Fitting a nanobody to a bacterial DUF1330 protein

Oily side chains and charged ones lie close together at this site on a bacterial DUF1330 domain-containing protein, spread over helices, strands and loops. A binder has to cover the nonpolar surface without stranding the polar groups beside it, which give up their water when the two proteins meet.

The target sequence: MTSYLIGHITVKNDKLWQEYLTGVQESLIPFKSKIILRGPLVSVLTGKHEHNLVVVIEFHDQATLDNWYTSTKYQSLIPIRDKAADLVLMTY

The starting nanobody: QVQLQESGGGLEQPGGSLRLSCATSGVTLSTFVMGWYRQAPGKQRELVATFPGSVTARYADFVEGRFTISRDNAKNTVYLQMNGLRPEDTAVYYCHALRFGRYSLSSISYWGQGTQVTVSS

Predicted starting complex, target first:
């Protein structure tokens, strides 16, 4: 069953964020993923939301997504990620 | 062509106010995230405020409610209202635009030239 990573992001260090994205692109190659939506928040129709960027990444299944997230390459990027942005990552 | 030009910096006393402006061209709200960064001498450039359109802005913790980011779409201008200025707010302030690929992880940063804010003691 197809699975999705959803990220809500606020970038706070542009240089580190660009380095993170380069690493993420490399980390995704073995896992056959697809970026299906990315862009700035346009409006909040109801409720409160604090992040201004969204990304949605499609994976073949939850196991593939989990294997990517726990991969040595992706895990090595987390220190840079956490310095570069405030974010929430979740799967569906 | 994306162009960003800051203005409104200057010398101010502690507790004073300044309004920074960033005139933009080639910026589209649906594909850009706007913000203000600052760089003090000997420090790395750091986020001050970032803008998700008209709903909720994000601010660095050090702002503590003193600054407000806003936008005038008719003038293609982004603002930073700075109140309660402190000597530690002394820095060059940069307008920033981040453009995203909609179906890729690509993104491009654009920066203005910066405007100096100096808060004397």
């Amino acid at each position: 069953m197809t699975s999705y990573l959803i990220g809500h992001i606020t970038v706070k260090n542009d240089k580190l964020w660009q380095e993170y994205l380069t690493g993420v692109q490399e980390s995704l190659i073995p896992f056959k993923s697809k970026i299906i939506l990315r862009g700035p928040l346009v409006s909040v129709l109801t409720g409160k939301h604090e992040h201004n960027l969204v990304v949605v990444i499609e994976f073949h299944d939850q196991a593939t997504l989990d294997n990517w997230y726990t991969s040595t390459k992706y895990q090595s990027l987390i220190p840079i990620r956490d310095k570069a942005a405030d974010l929430v990552l979740m799967t569906y | 062509q994306v162009q960003l030009q800051e203005s409104g910096g200057g010398l101010e006393q502690p507790g004073g106010s300044l309004r920074l402006s960033c005139a933009t061209s080639g910026v589209t709200l649906s594909t850009f995230v706007m913000g203000w960064y600052r760089q003090a001498p000997g420090k790395q450039r750091e986020l001050v405020a970032t803008f998700p359109g008209s709903v909720t802005a994000r601010y660095a913790d050090f702002v503590e409610g003193r600054f407000t980011i806003s936008r005038d779409n008719a003038k293609n201008t982004v603002y930073l209202q700075m109140n309660g200025l402190r000597p530690e707010d002394t820095a060059v302030y940069y307008c920033h635009a981040l453009r995203f690929g909609r179906y890729s992880l690509s993104s491009i940063s654009y920066w203005g030239q910066g405007t100096q804010v100096t808060v004397s003691s």

The structures and binding changes here are all computed, reflecting a model's assessment of each predicted interface, and none is measured. Numbering runs sequentially along each chain, without an antibody scheme. Every replacement is in the nanobody, and each design is compared with the template, the best design up to that point.

At the start, the nanobody's CDR3 loop lies against target R38 and the nonpolar residues nearby. In CDR2, its R58 forms a salt bridge with target D86, while its H96, S109 and W111 gather around target D14.

Does F100Q+S107G improve the fit to the target? No, predicted binding worsens. In CDR3, F100 rests against target R38 and L53, whereas glutamine hydrogen bonds to R38 and leaves L53. S107 only grazes target Q18, L21 and R38, and glycine brushes Q18 alone. Losing the aromatic ring may cost more than the new bond returns, or glycine may slacken the loop; the pair cannot tell us which.

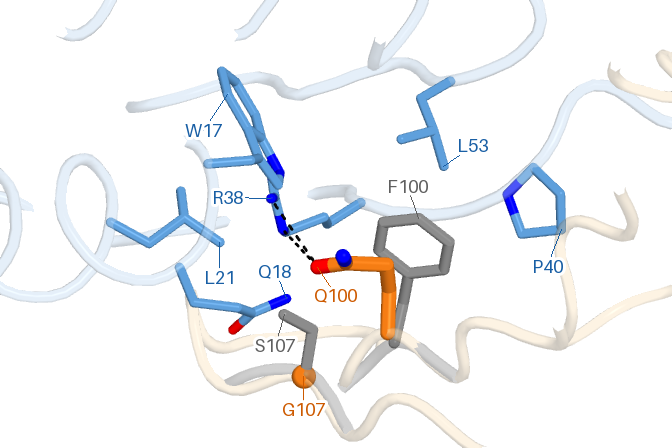
F100Q+S107G near target Q18, R38 and L53, with old side chains in gray, new ones in orange and target residues in blue. Throughout, dashed lines are the polar contacts of just the one model drawn; the discussion ignores those that don't recur across predictions.

Does S107Y+S109L make the nanobody a weaker binder? Yes, it is predicted to be far weaker. The small CDR3 serines sit by a target helix, with S109 hydrogen bonding to D14 and Q18. Leucine cannot make those bonds, and both replacements add bulk. The model finds no reliable placement for this design, so crowding is only a guess.

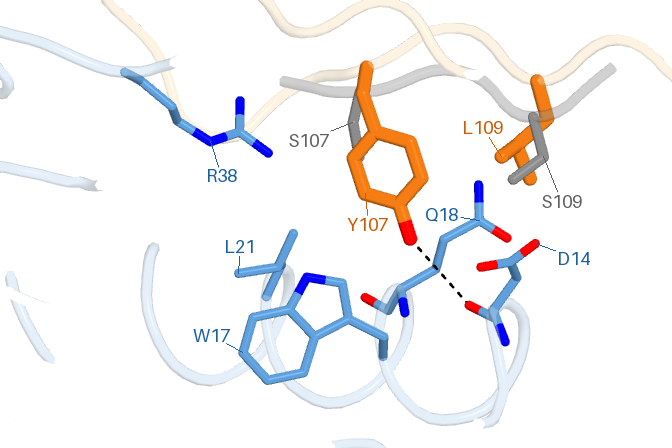
S107Y+S109L with target D14, W17, Q18, L21 and R38.

Is it true that T56N would impair recognition of the target? No, recognition is predicted to improve. T56, in CDR2, has no lasting contact. Asparagine settles against target L41 and hydrogen bonds to the backbone of target H49 and H51. Its amide reaches farther than a threonine hydroxyl, which probably suits the exposed backbone of this loop. Elsewhere, nanobody Y37 gains a bond to the backbone of target D14, and nanobody T50 loses one to target N52. T56N joins the template.

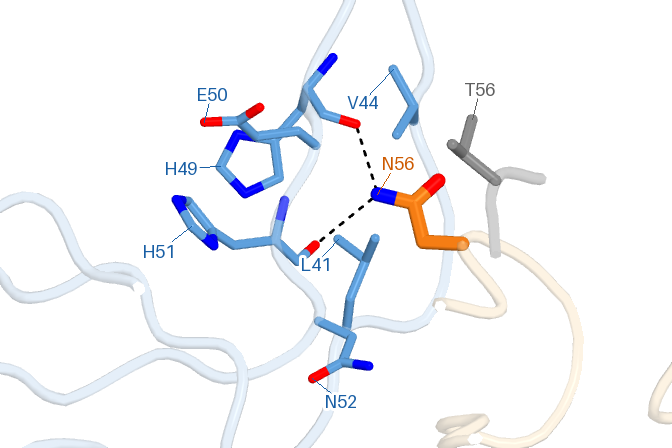
T56N beside target L41, H49, E50 and H51.

Would S109Y tighten or loosen the grip on the target? It loosens the predicted grip a great deal. The serine's hydrogen bonds to target D14 and Q18 vanish, and tyrosine finds no stable partner. Nanobody Y37 and H96 lose their bonds to D14 too. Both larger residues tried at 109 accompany a steep drop, suggesting that this spot needs a small polar group.

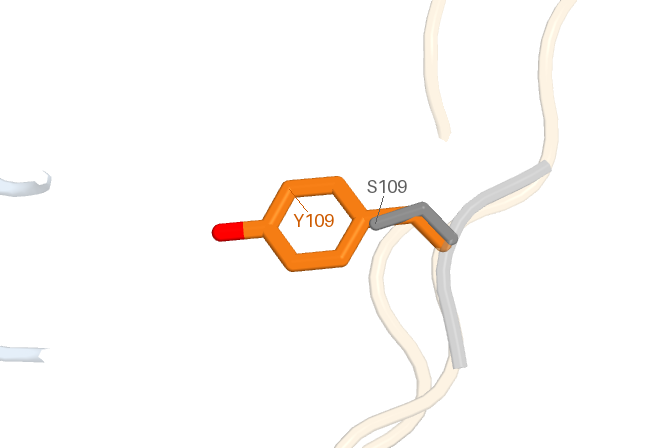
S109Y with the old binder laid onto the new pose, where no target residue is close enough to be drawn.

Does S54P+F100Y make the two surfaces more complementary? No, modelled binding gets worse. In the template, S54 of CDR2 hydrogen bonds to the backbone of target V42. Proline has no donor and drops out of contact, while tyrosine at 100 keeps the phenylalanine's contacts with target R38 and L53. That casts suspicion on the proline, although the extra hydroxyl at 100 cannot be cleared.

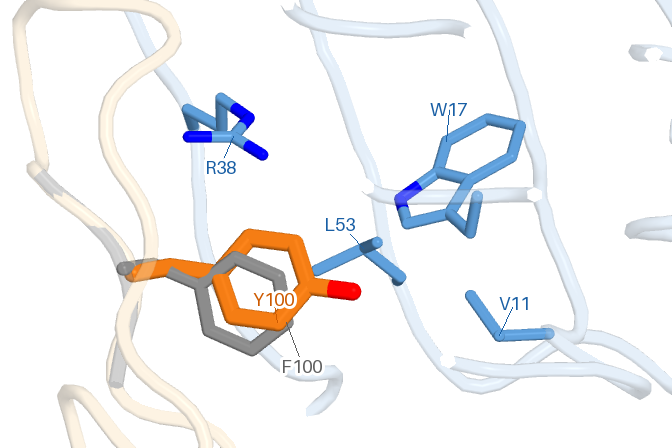
F100Y among target V11, W17, R38 and L53.

Does Y103N weaken binding? Yes, the prediction is weaker. Y103, in CDR3, lies against I36 on a target strand, and the shorter asparagine only skims I35 and I36. A broad ring can shield an isoleucine from water as a small amide cannot, which likely explains the loss. The template stays as it is.

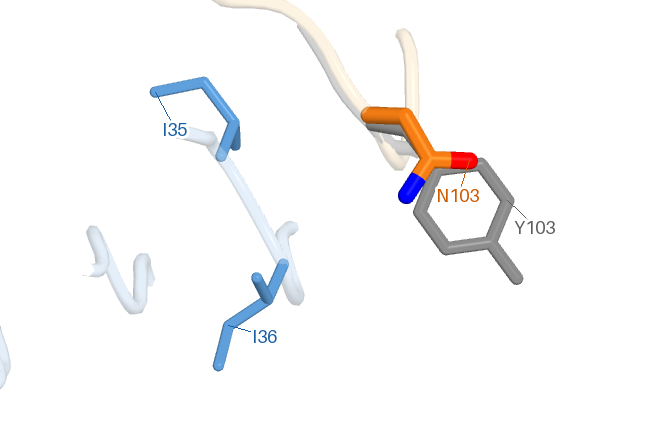
Y103N next to target I35 and I36.

Would F32W+S106N harm recognition? Yes, it is expected to suffer. F32, in CDR1, just reaches target P40, and tryptophan makes no consistent contact. The backbone hydrogen bond between nanobody S106 and target R38 goes, leaving asparagine loosely near target Q18 and L21. The whole nanobody also shifts, so neither replacement can be singled out.

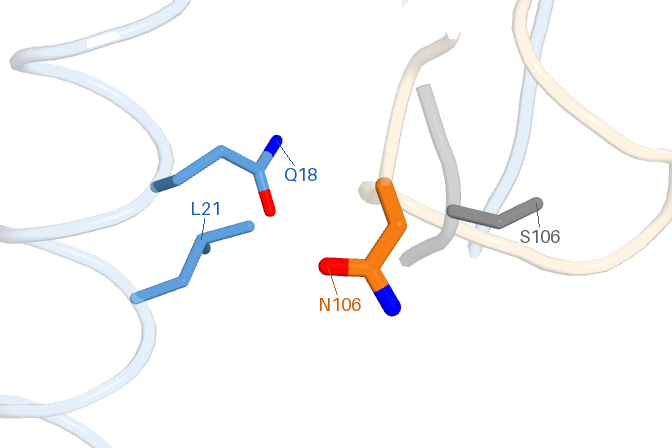
S106N near target Q18 and L21, with the old binder laid onto the new pose.

Would S106D+S107D firm up the hold or relax it? The predicted hold is firmer. Both CDR3 serines hydrogen bond to target R38 in the current template. After replacement, D106 bonds to target Q25, while D107 forms a salt bridge with R38, hydrogen bonds to target W17 and leans on target L21. Nanobody L105 also gains contact with L21. A carboxylate is a natural partner for both arginine and the tryptophan NH, though the gain belongs to the pair. Both aspartates are carried forward alongside N56.

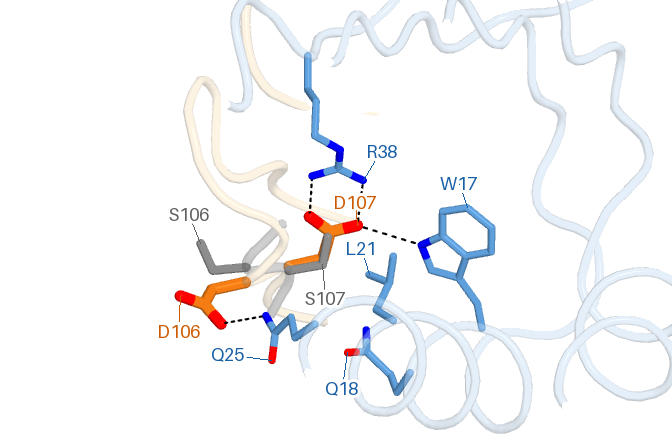
S106D+S107D among target W17, Q18, L21, Q25 and R38.

Does L98G+L105N improve the match at the interface? No, computed binding is much worse. Of these CDR3 leucines, L98 makes only glancing contacts, which glycine loses. L105 nestles among target L21, V24, Q25, I35 and R38, whereas asparagine keeps just a faint touch on Q25, and the nanobody changes position. Removing a nonpolar anchor is a plausible cause, though glycine may also unsettle the loop.

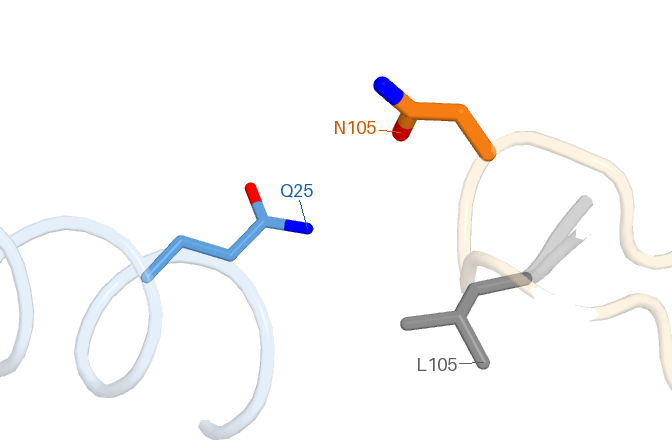
L105N near target Q25, with the old binder laid onto the new pose.

Does P52A make for a weaker binder? No, predicted binding is about the same. The CDR2 proline rests against target L41 and N52, and alanine touches them only lightly. Other contacts come and go, including a new backbone bond between nanobody S54 and target V42 that may compensate. The proline appears dispensable, but with nothing gained, the template keeps it.

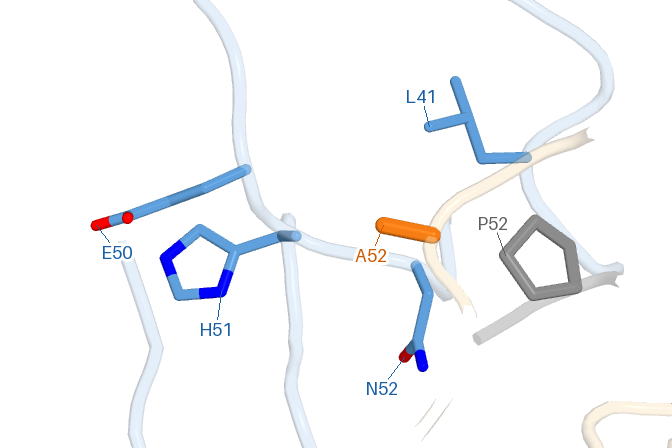
P52A by target L41, E50, H51 and N52, with the old binder laid onto the new pose.

Is it true that F32H+G53N would impair recognition? Yes, and severely in the prediction. Histidine grazes target P40 just as phenylalanine does. G53, in CDR2, has no regular partner, and asparagine only brushes target L41 and V42. Nanobody Y37 loses its bond to target D14, but the contacts do not explain so large a drop.

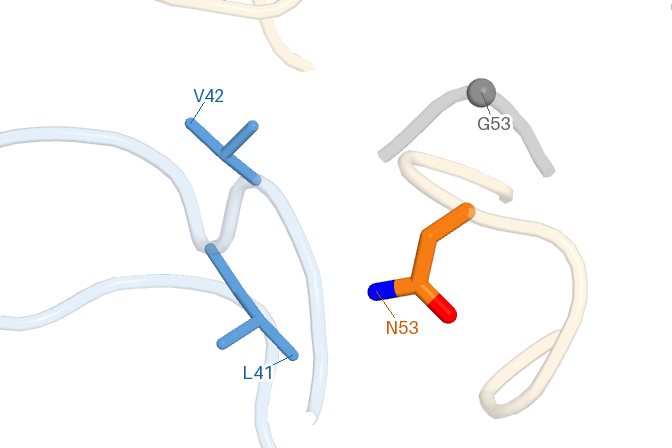
G53N near target L41 and V42, with the old binder laid onto the new pose.

Would D107I tighten or loosen the grip? In the model, it loosens. Isoleucine fits against target D14, W17, Q18 and L21 and makes a backbone hydrogen bond to Q18, but it gives up the aspartate's salt bridge to R38 and its bond to W17. Nanobody Y37 and H96 also lose contact with D14. This single replacement supports the value of D107: matching the polar groups here seems to matter more than covering surface.

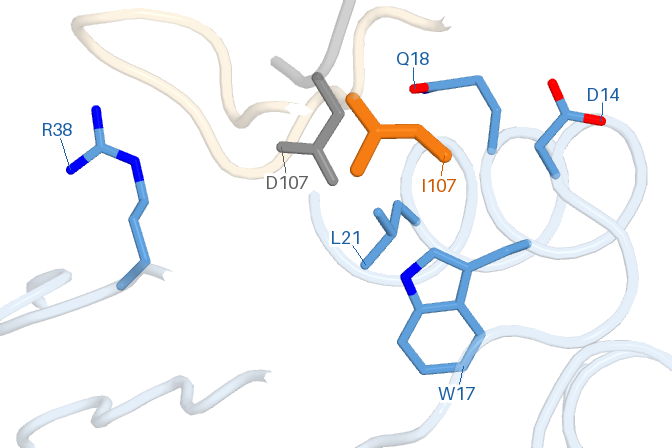
D107I among target D14, W17, Q18, L21 and R38.

Does L29F+H96F give a better fit? No, predicted binding is far worse. L29, in CDR1, is at the fringe of the interface by target P40, while H96, at the base of CDR3, sits against target D14. Phenylalanine offers a carboxylate no hydrogen bond, but the model cannot place this design with confidence, so the cause remains uncertain.

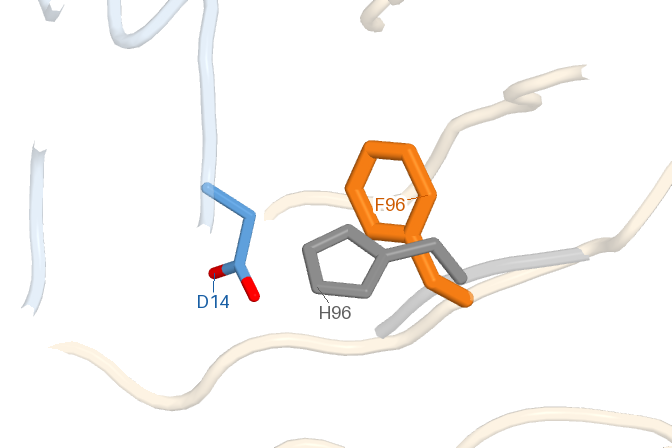
H96F by target D14, with the variant laid onto the earlier design's pose.

Does P52A+R58K weaken the interaction? No, computed binding is roughly level. Alanine again makes only light contact. R58 hydrogen bonds to target T10, H51 and the E50 backbone, besides its salt bridge with D86, while lysine simply lies against T10 and E50. Since P52A alone is neutral, the arginine's network seems less essential than it looks. The template is retained.

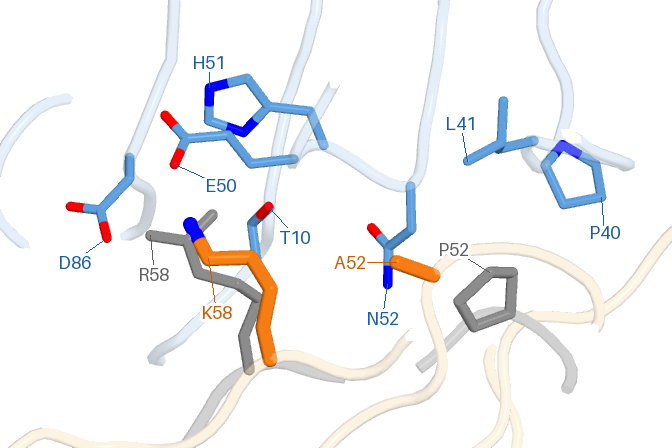
P52A+R58K with target T10, L41, E50, N52 and D86.

Would Y103R damage recognition? Yes, the predicted damage is large. Arginine abandons the tyrosine's contact with target I36 and only skims target R38. Next door, nanobody R102 loses its backbone-to-backbone bond with R38. As with asparagine, the cover over I36 is gone, and a positive charge near the target's arginine may add to the cost.

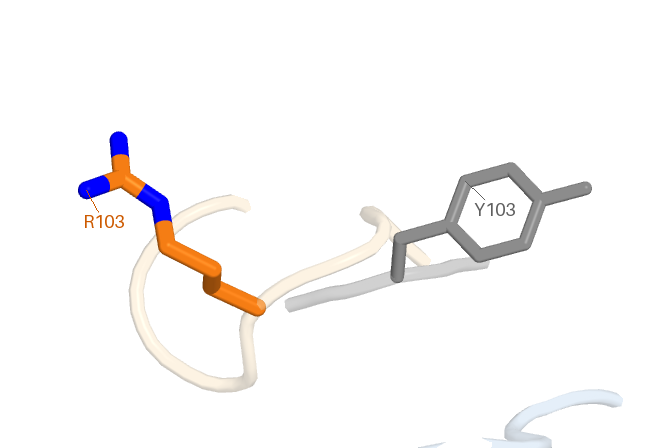
Y103R with the old binder laid onto the new pose and no target residue near enough to be drawn.

Would R58N+Y103M strengthen the hold or slacken it? The modelled hold slackens greatly. Asparagine at 58 still touches target T10 but lacks the arginine's hydrogen bonds and salt bridge. Methionine, though nonpolar, makes only slight contact with target I35 and I36. Either could be responsible, but every replacement tried at 103 loses the close fit to I36 and comes with worse predicted binding.

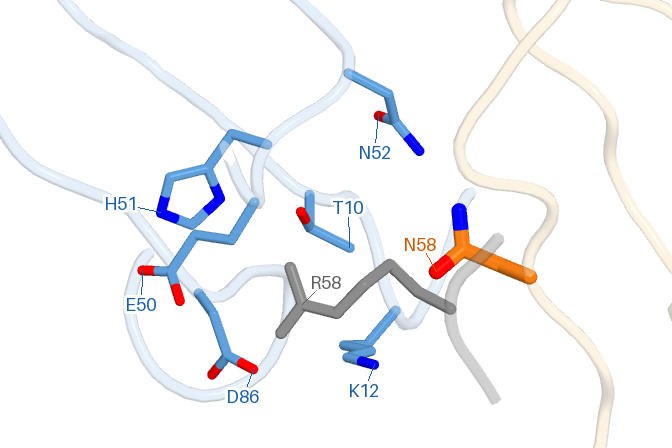
R58N near target T10, E50, H51 and D86.

The best design overall carries T56N+S106D+S107D. Its predicted binding is far better than that of the starting nanobody, and the model is moderately confident in the interface.

Its sequence: QVQLQESGGGLEQPGGSLRLSCATSGVTLSTFVMGWYRQAPGKQRELVATFPGSVNARYADFVEGRFTISRDNAKNTVYLQMNGLRPEDTAVYYCHALRFGRYSLDDISYWGQGTQVTVSS

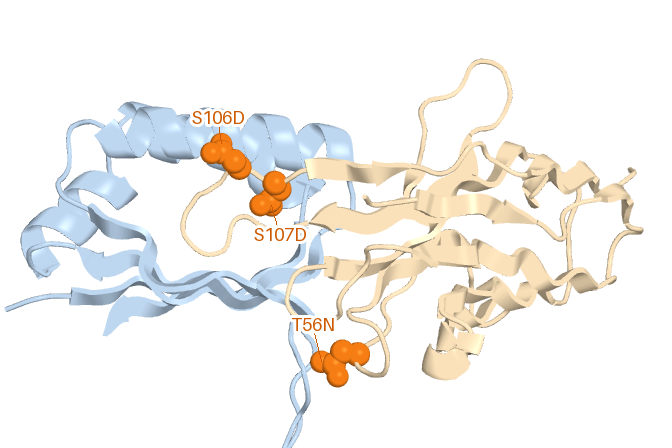
The final complex, with the target in pale blue, the binder in pale orange and side chains that differ from the start as orange spheres.

The predictions favor a CDR3 that both covers nonpolar surface and partners target R38. That means tyrosine at 103 against target I36, backbone hydrogen bonds to R38, and aspartates at 106 and 107, the first meeting target Q25 and the second R38 and W17. Leucine at 105 and phenylalanine at 100 also look worth keeping, though each was changed only as part of a pair. In CDR2, the predictions favor asparagine at 56 to reach the backbone of target H49 and H51, and they tolerate alanine at 52, with or without lysine at 58. Around target D14, they favor keeping the small polar S109 and, less certainly, H96. They argue against bulk at 109, against trading the charge at 107 for a nonpolar side chain, and against giving up the ring at 103, especially for a positive charge.